# Side-chain substitutions in a nanobody against a STAS/SEC14 domain protein

The target was a STAS/SEC14 domain-containing protein from Chloroflexota.

Target sequence: MEDTQQQQTGFSYEMREDGILIYRLANLHRDTVDAFVEFSHEHDIQAYEASMHSRCLLDVSNLSFPTPYAIKRIRESISTSPDGLRESYAVVTPTKPIYTFARGIMSNLPSSKTSSIHLFSSQEDALLWLTDRLQELGD

Starting nanobody, numbered sequentially along the chain: QVQLVESGGGLVQVGGSLRLSCVVSGSFSSPLALGWYRQAPGKRREMVADIFSSGLAIYAGSVKGRFTISRDNAKKTSYLQMNNVKPEDTGVYYCRLFGSQAYWGQGTQVTVSS

Backbone model:
Amino acid sequence: MEDTQQQQTGFSYEMREDGILIYRLANLHRDTVDAFVEFSHEHDIQAYEASMHSRCLLDVSNLSFPTPYAIKRIRESISTSPDGLRESYAVVTPTKPIYTFARGIMSNLPSSKTSSIHLFSSQEDALLWLTDRLQELGD
Amino acid sequence: QVQLVESGGGLVQVGGSLRLSCVVSGSFSSPLALGWYRQAPGKRREMVADIFSSGLAIYAGSVKGRFTISRDNAKKTSYLQMNNVKPEDTGVYYCRLFGSQAYWGQGTQVTVSS
Repeated sequence: MEDTQQQQTGFSYEMREDGILIYRLANLHRDTVDAFVEFSHEHDIQAYEASMHSRCLLDVSNLSFPTPYAIKRIRESISTSPDGLRESYAVVTPTKPIYTFARGIMSNLPSSKTSSIHLFSSQEDALLWLTDRLQELGD
Repeated sequence: QVQLVESGGGLVQVGGSLRLSCVVSGSFSSPLALGWYRQAPGKRREMVADIFSSGLAIYAGSVKGRFTISRDNAKKTSYLQMNNVKPEDTGVYYCRLFGSQAYWGQGTQVTVSS
């Protein structure tokens, strides 16, 4: 999977046994950001139409700083998600970039669109939170 | 309970074709994705293709251009058309459903002979 994705874009996904969908960005080139946004938006629509609790993890641990293009596209995706979608969205950033990503992405978005988004410094903690969210919100 | 039943596996000669089918049964919510994965002896299970309810299909690089995944939502069935098969395509092929959790079929053996 990893080698094949490196030949096309820096975006890859993993569908876990427990129903968590992991997105990974190896870079923030425009084609990578566009692939991620288009895929994740389609997933949100499908989850909404199926009345399914969407549990996602975005792994950006290989990235040091977001770009203006990435911030714009990701904010647009968050703002256009279906209002009734039950969602739990964990973002994994390794250290200092957490504050930069959080500030850049969530700035000026209403709390109804961002309350389901939580930031983590490790994938382990993010997955634990997503498991707890299943108990809290159901499938 | 959700059940996935694969069929269509068997022996196929190098360069030949084979079509796998997977029927999903049981009382369950709509799947996000249906997929085909494979495991060769001594190797890890790997993704071959995923198809989403929208019709979007994504392939492993090793099979792109040779394999085609499709789905019939009304019949709750996914298909994997395997063309121009190679020895490295030998393995057990598993159907997968992804939704609130993942489900697997029992697997069907595909053996590519010269």

All structures and binding effects described here were predicted by computation, and none was measured.

## Round 1: S53R

S53R was predicted to destabilize the complex. The binder's Ser53, in CDR2, had hydrogen-bonded to Gln46 on a target helix. Arginine instead formed a salt bridge with the target's Glu42 and a hydrogen bond to its backbone, and the nanobody bound in a different pose. The charge pairing may have come at the expense of the original fit, and the starting design remained the incumbent, or best design so far.

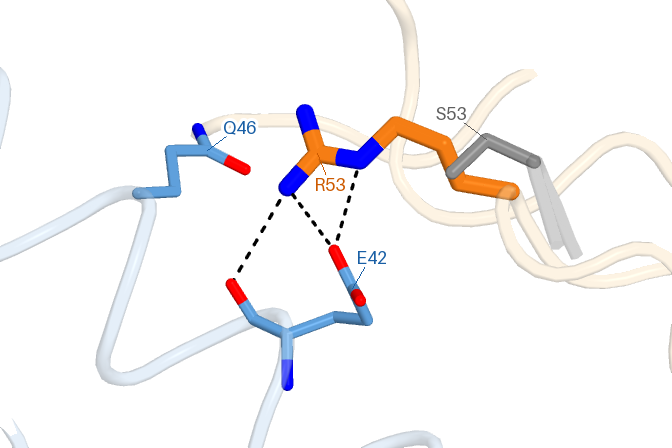
S53R near the target's Glu42 and Gln46, with the old binder laid onto the new pose, the old side chain gray, the new one orange and target residues blue. Throughout, dashed lines are the polar contacts of just the one model drawn; only those that persist from model to model count as bonds in the text.

## Round 2: F98Y

F98Y left the modelled interaction about as strong as before. Phe98, in CDR3, had rested against the target's Met15, Gly19 and Leu21. Tyrosine gained a hydrogen bond to the Gly19 backbone but lost the Leu21 contact. The polar gain may have offset the hydrophobic loss, and phenylalanine stayed.

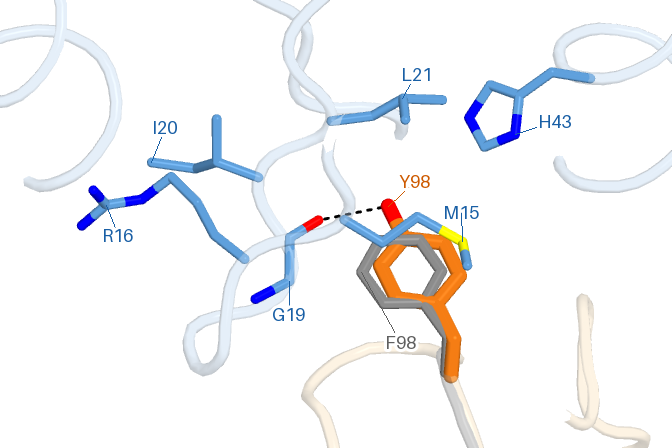
F98Y with the target's Met15, Gly19, Leu21 and His43.

## Round 3: I58Y

I58Y came out ahead in the prediction. Like the isoleucine before it, this CDR2 tyrosine lay against the target's Tyr13 and Phe39, and a broad ring plausibly suited those aromatic partners better.

Other contacts rearranged too. The binder's Leu32 reached the target's Ala47, Asp50 settled against Tyr13, and Phe52 traded Tyr13 and Met15 for Glu42, against which Ser54 no longer packed. This variant became the incumbent.

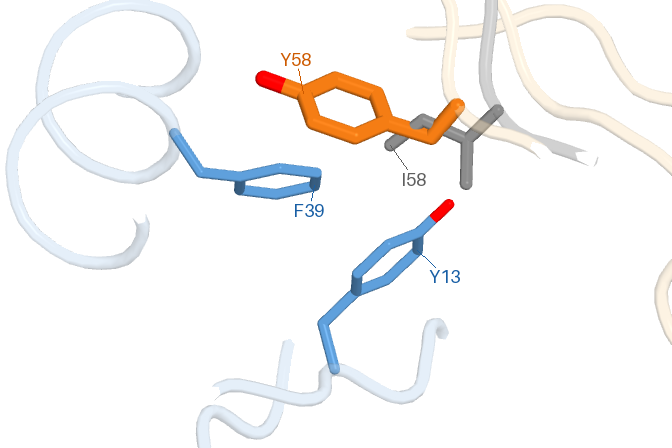
I58Y beside the target's Tyr13 and Phe39.

## Round 4: R96N

R96N was expected to be a far weaker binder, and no reliable pose emerged. Arg96, in CDR3, had lain along the target's Met15 and hydrogen-bonded to its backbone. In the starting design it had also formed a salt bridge with the target's Glu17. Asparagine, short and neutral, probably lacked both the reach and the charge for this site, so arginine was retained.

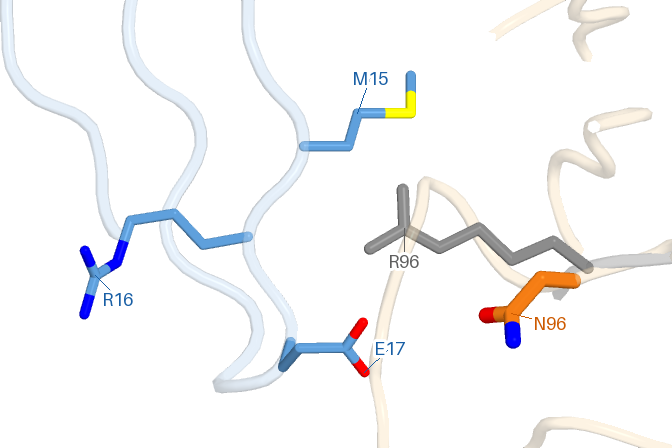
R96N laid onto the earlier design's pose, near the target's Met15, Arg16 and Glu17.

## Round 5: F98V

The prediction put F98V far behind the incumbent, without a dependable binding arrangement. Valine is hydrophobic, but probably too short to cover the target's Met15, Gly19 and Leu21 as the binder's phenylalanine had. Since tyrosine had been tolerated, the size and flat shape of a ring seemed to matter. Phe98 stayed.

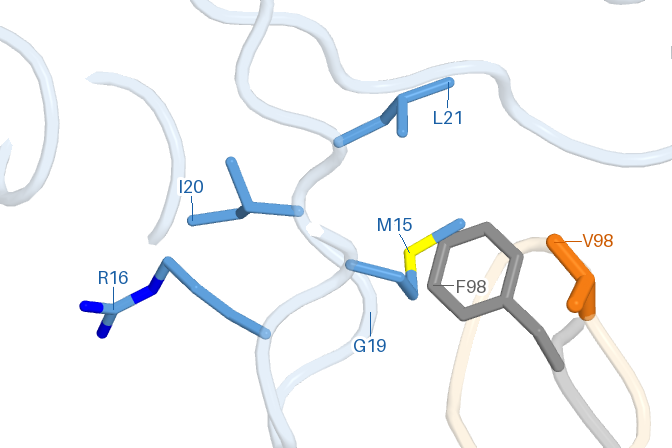
F98V with the target's Met15, Gly19 and Leu21.

## Round 6: Y58G

With Y58G, the modelled interaction got much weaker, and the nanobody could not be placed with confidence. Glycine removed the side chain that had covered the target's Tyr13 and Phe39, and may also have loosened the binder's backbone. The order of tyrosine, then isoleucine, then glycine suggested that this patch rewarded a large packing surface. Tyr58 was kept.

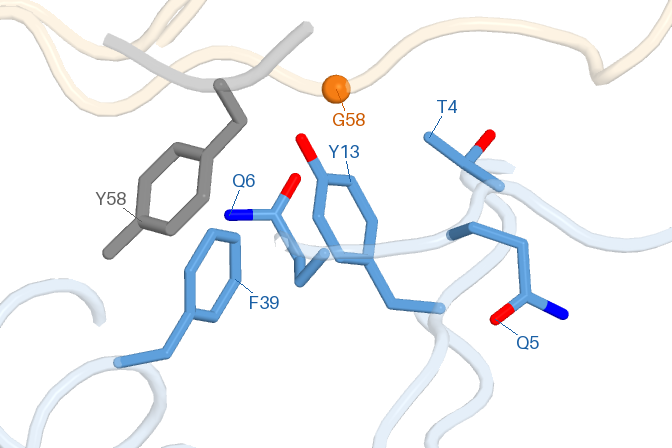
Y58G with target residues including Tyr13 and Phe39.

## Round 7: S100T

S100T came out roughly level in the prediction. Ser100, in CDR3, had touched Asp139, the target's last residue. Threonine kept that contact and also reached the target's Met52, while the binder's Asp50 stopped packing against Tyr13. There appeared to be room for an extra methyl group but no net benefit, and serine remained.

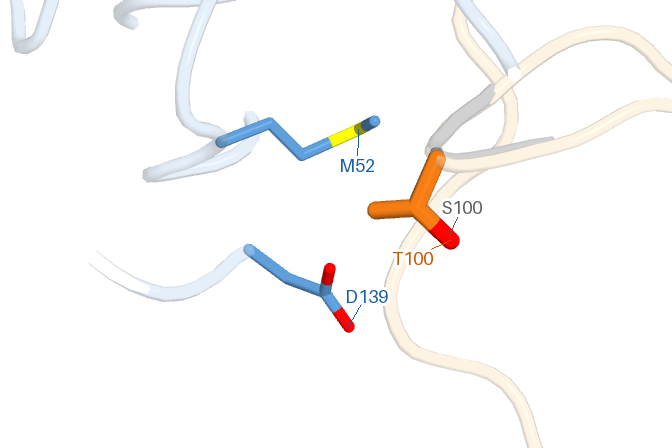
S100T near the target's Met52 and Asp139.

## Round 8: F98Y

F98Y, now alongside Tyr58, was again predicted to leave the stability of the complex about unchanged. The tyrosine kept the target's Met15 and Gly19, lost Leu21 and hydrogen-bonded to the Gly19 backbone. This time it also touched and hydrogen-bonded to the target's His43. A polar group must shed water to make such bonds, which could explain why they brought no advantage. The incumbent kept Phe98.

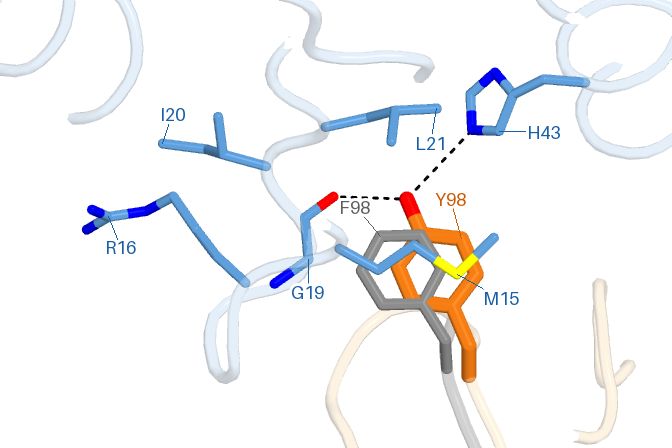
F98Y in the Tyr58 background, with the target's Met15, Gly19, Leu21 and His43.

## Round 9: S54I

S54I was expected to be a weaker binder and was not adopted. In the incumbent, Ser54 of CDR2 hydrogen-bonded to the target's Glu42. Isoleucine could only lean against that glutamate, probably a poor exchange beside a charged group. The binder's Phe52 also lost the target's Glu42 and His43 while regaining Met15.

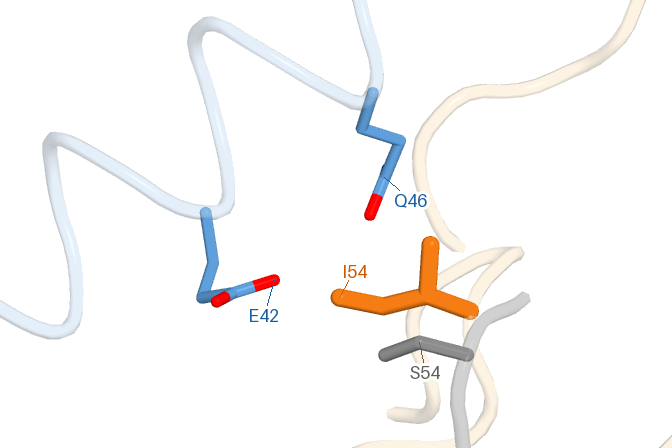
S54I beside the target's Glu42 and Gln46.

## Round 10: D50M

D50M was predicted to destabilize the complex severely, leaving no trustworthy pose. Asp50, in CDR2, had hydrogen-bonded to the target's Tyr13 and sat against both Tyr13 and Met15. Methionine might seem a match for such largely hydrophobic neighbours, but it is a poor hydrogen-bond acceptor and may have been too long for the space. Aspartate stayed.

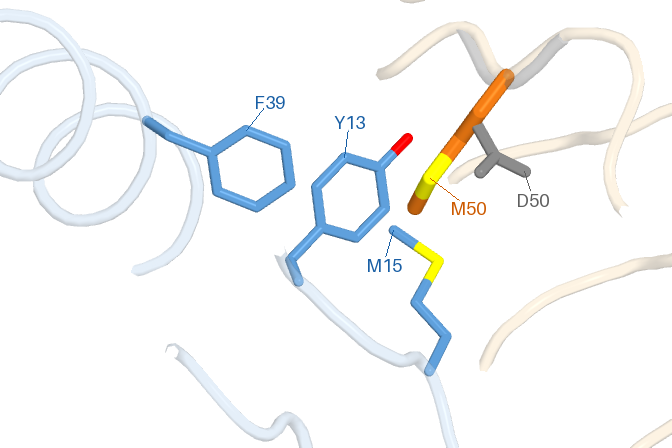
D50M laid onto the earlier design's pose, with the target's Tyr13, Met15 and Phe39.

## Round 11: Q101N

Q101N came out behind in the prediction, so glutamine was retained. Both side chains at this CDR3 position only grazed the target's Glu17, Asp18 and Gly19. The contacts did not explain why shortening the amide side chain was unfavorable.

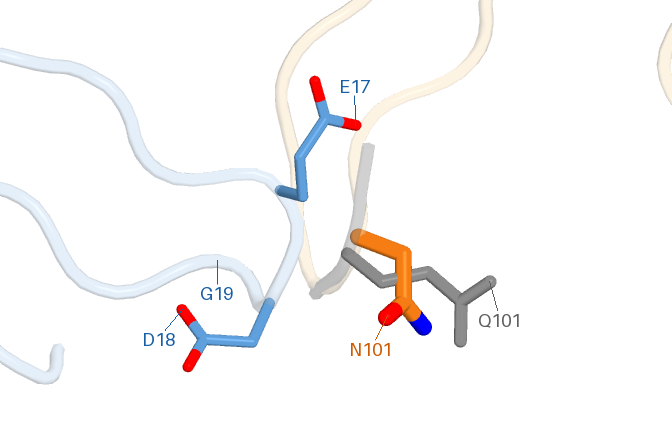
Q101N near the target's Glu17, Asp18 and Gly19.

## Round 12: A33I

The modelled interaction got stronger with A33I. Alanine at this CDR1 position had touched the target's Met15, and isoleucine met the same residue with a larger hydrophobic surface, plausibly filling spare room. Elsewhere, the binder's Leu56 gained contact with the target's Glu38, and Tyr58 formed a hydrogen bond to it, so part of the benefit may have been indirect. This design, carrying A33I+I58Y, became the incumbent.

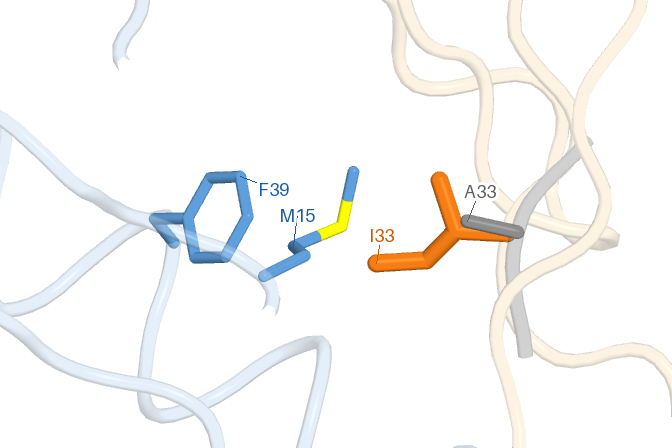
A33I with the target's Met15 and Phe39.

## Round 13: F52Y

F52Y was predicted to destabilize the complex. Phe52, in CDR2, had lain along a target helix, touching Phe39, Glu42, His43 and Gln46. Tyrosine hydrogen-bonded to His43 and still touched Gln46, but lost Phe39 and Glu42.

The binder's Leu32, Asp50 and Leu56 also lost packing against the target's Met52, Tyr13 and Glu38, respectively. Asp50 regained Met15 and Ser100 hydrogen-bonded to Asp139, apparently without making up the difference. Accommodating the hydroxyl may have unseated the ring, and phenylalanine was kept.

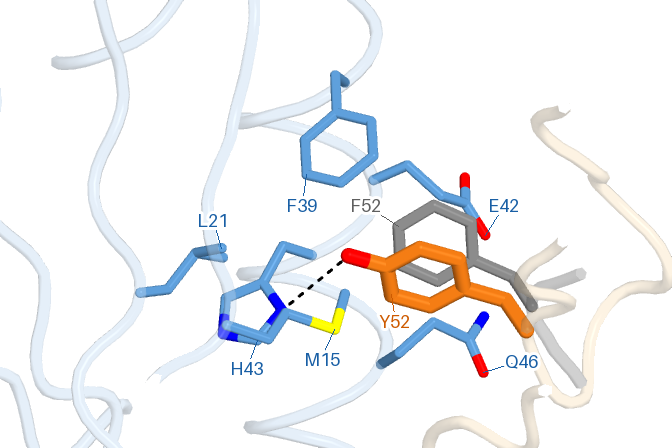
F52Y with the target's Phe39, Glu42, His43 and Gln46.

## Round 14: F98P

F98P was expected to be a much weaker binder and was discarded. Proline kept the target's Met15 but reached neither Gly19 nor Leu21, and the pose shifted. The binder's Leu32 lost the target's Met52, Leu56 and Tyr58 lost Glu38, and the binder's Glu46 came close to the like-charged Glu2 of the target. As with valine, the missing aromatic ring was a likely cause, perhaps compounded by proline's constraint on the CDR3 backbone.

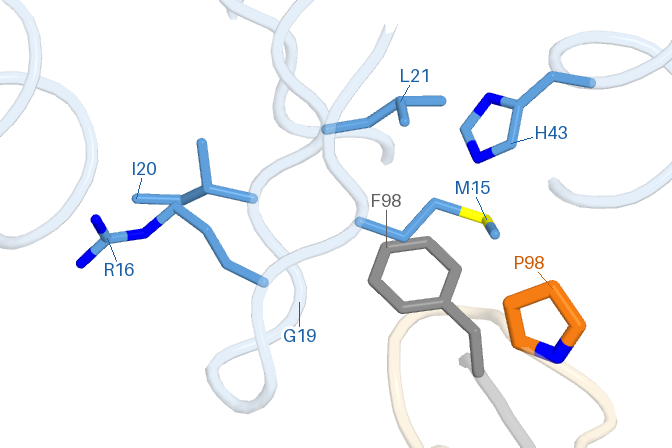
F98P with the target's Met15, Gly19 and Leu21.

## Round 15: S53G

S53G finished about even with the incumbent in the prediction. Glycine gave up serine's hydrogen bond to the target's Gln46 and made only glancing contact there. That bond therefore seemed to contribute little, which suggested that arginine's cost in round 1 came from its bulk or charge. Ser53 stayed.

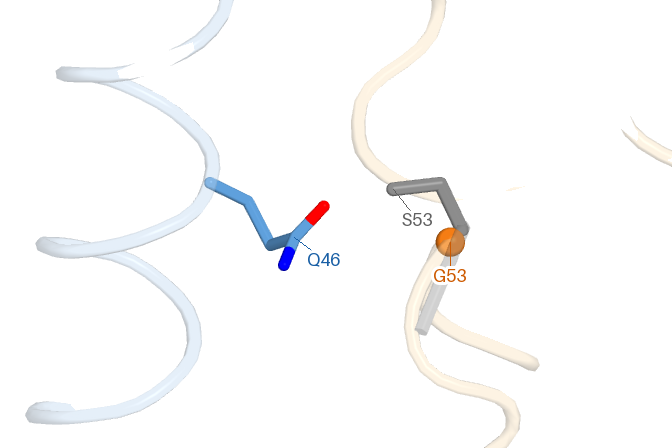
S53G next to the target's Gln46.

## Round 16: A102Y

With A102Y, the modelled interaction got weaker. Ala102, in CDR3, had touched the target's Glu17 and shared a backbone-to-backbone hydrogen bond with it. Tyrosine packed against the target's Arg16 and Glu17, but the backbone bond disappeared. So did Glu17's salt bridge with the binder's Arg96 and its hydrogen bond with the framework residue Trp104. The bulky ring probably disturbed this close polar network, and alanine was retained.

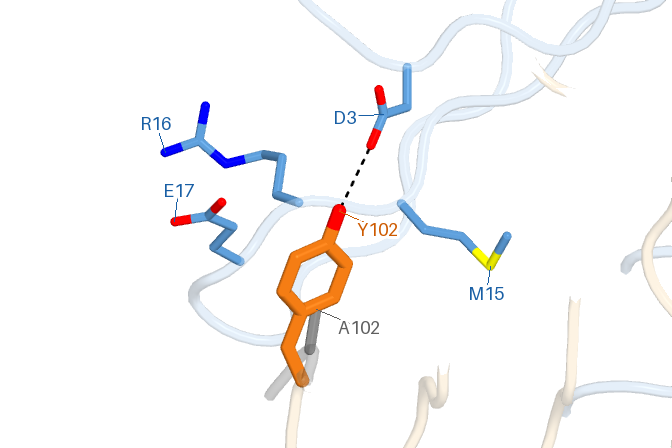
A102Y with the target's Met15, Arg16 and Glu17.

## The final design

The best design was the round 12 incumbent, A33I+I58Y. It came out far ahead of the starting nanobody in the prediction, with a confidently modelled interface.

Final sequence: QVQLVESGGGLVQVGGSLRLSCVVSGSFSSPLILGWYRQAPGKRREMVADIFSSGLAYYAGSVKGRFTISRDNAKKTSYLQMNNVKPEDTGVYYCRLFGSQAYWGQGTQVTVSS

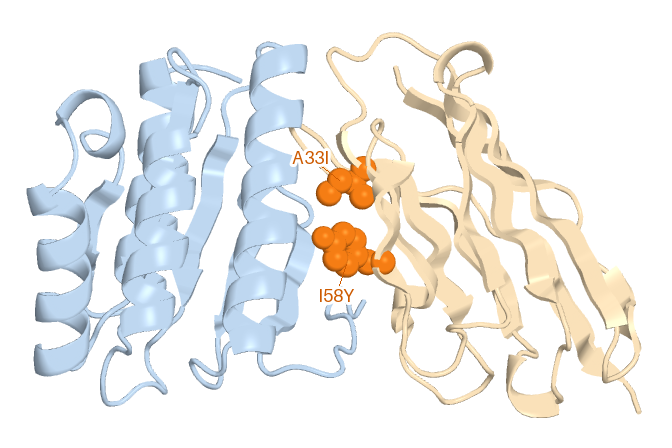
The whole final complex, with the target pale blue, the binder pale orange and the side chains that differ from the start as orange spheres.

## What this target wants from a binder

The predictions favored hydrophobic side chains of the right shape over the target's Tyr13, Met15, Leu21 and Phe39. On the binder, that meant isoleucine over alanine at 33, tyrosine at 58, phenylalanine at 52 and an aromatic ring at 98, where phenylalanine and tyrosine did about equally well. Both gains came from enlarging a side chain that already touched this surface.

The favored polar contacts were specific. The binder's Asp50 paired with the target's Tyr13, and Ser54 with Glu42. Arg96 held the target's Met15 backbone and Glu17, while a small residue at 102 left Glu17 able to bond with the binder's backbone and Trp104. Positions 53 and 100 tolerated small changes, and glutamine was preferred to asparagine at 101 for reasons that remained unclear.

The predictions argued most strongly against losing the ring at 98, stripping the side chain from 58, shortening and neutralizing Arg96, or replacing Asp50 with methionine. They also disfavored the bulkier residues tried at 53, 54 and 102. A new hydrogen bond or salt bridge at 52, 53 or 98 brought no predicted gain, and in each case an existing contact was lost in exchange.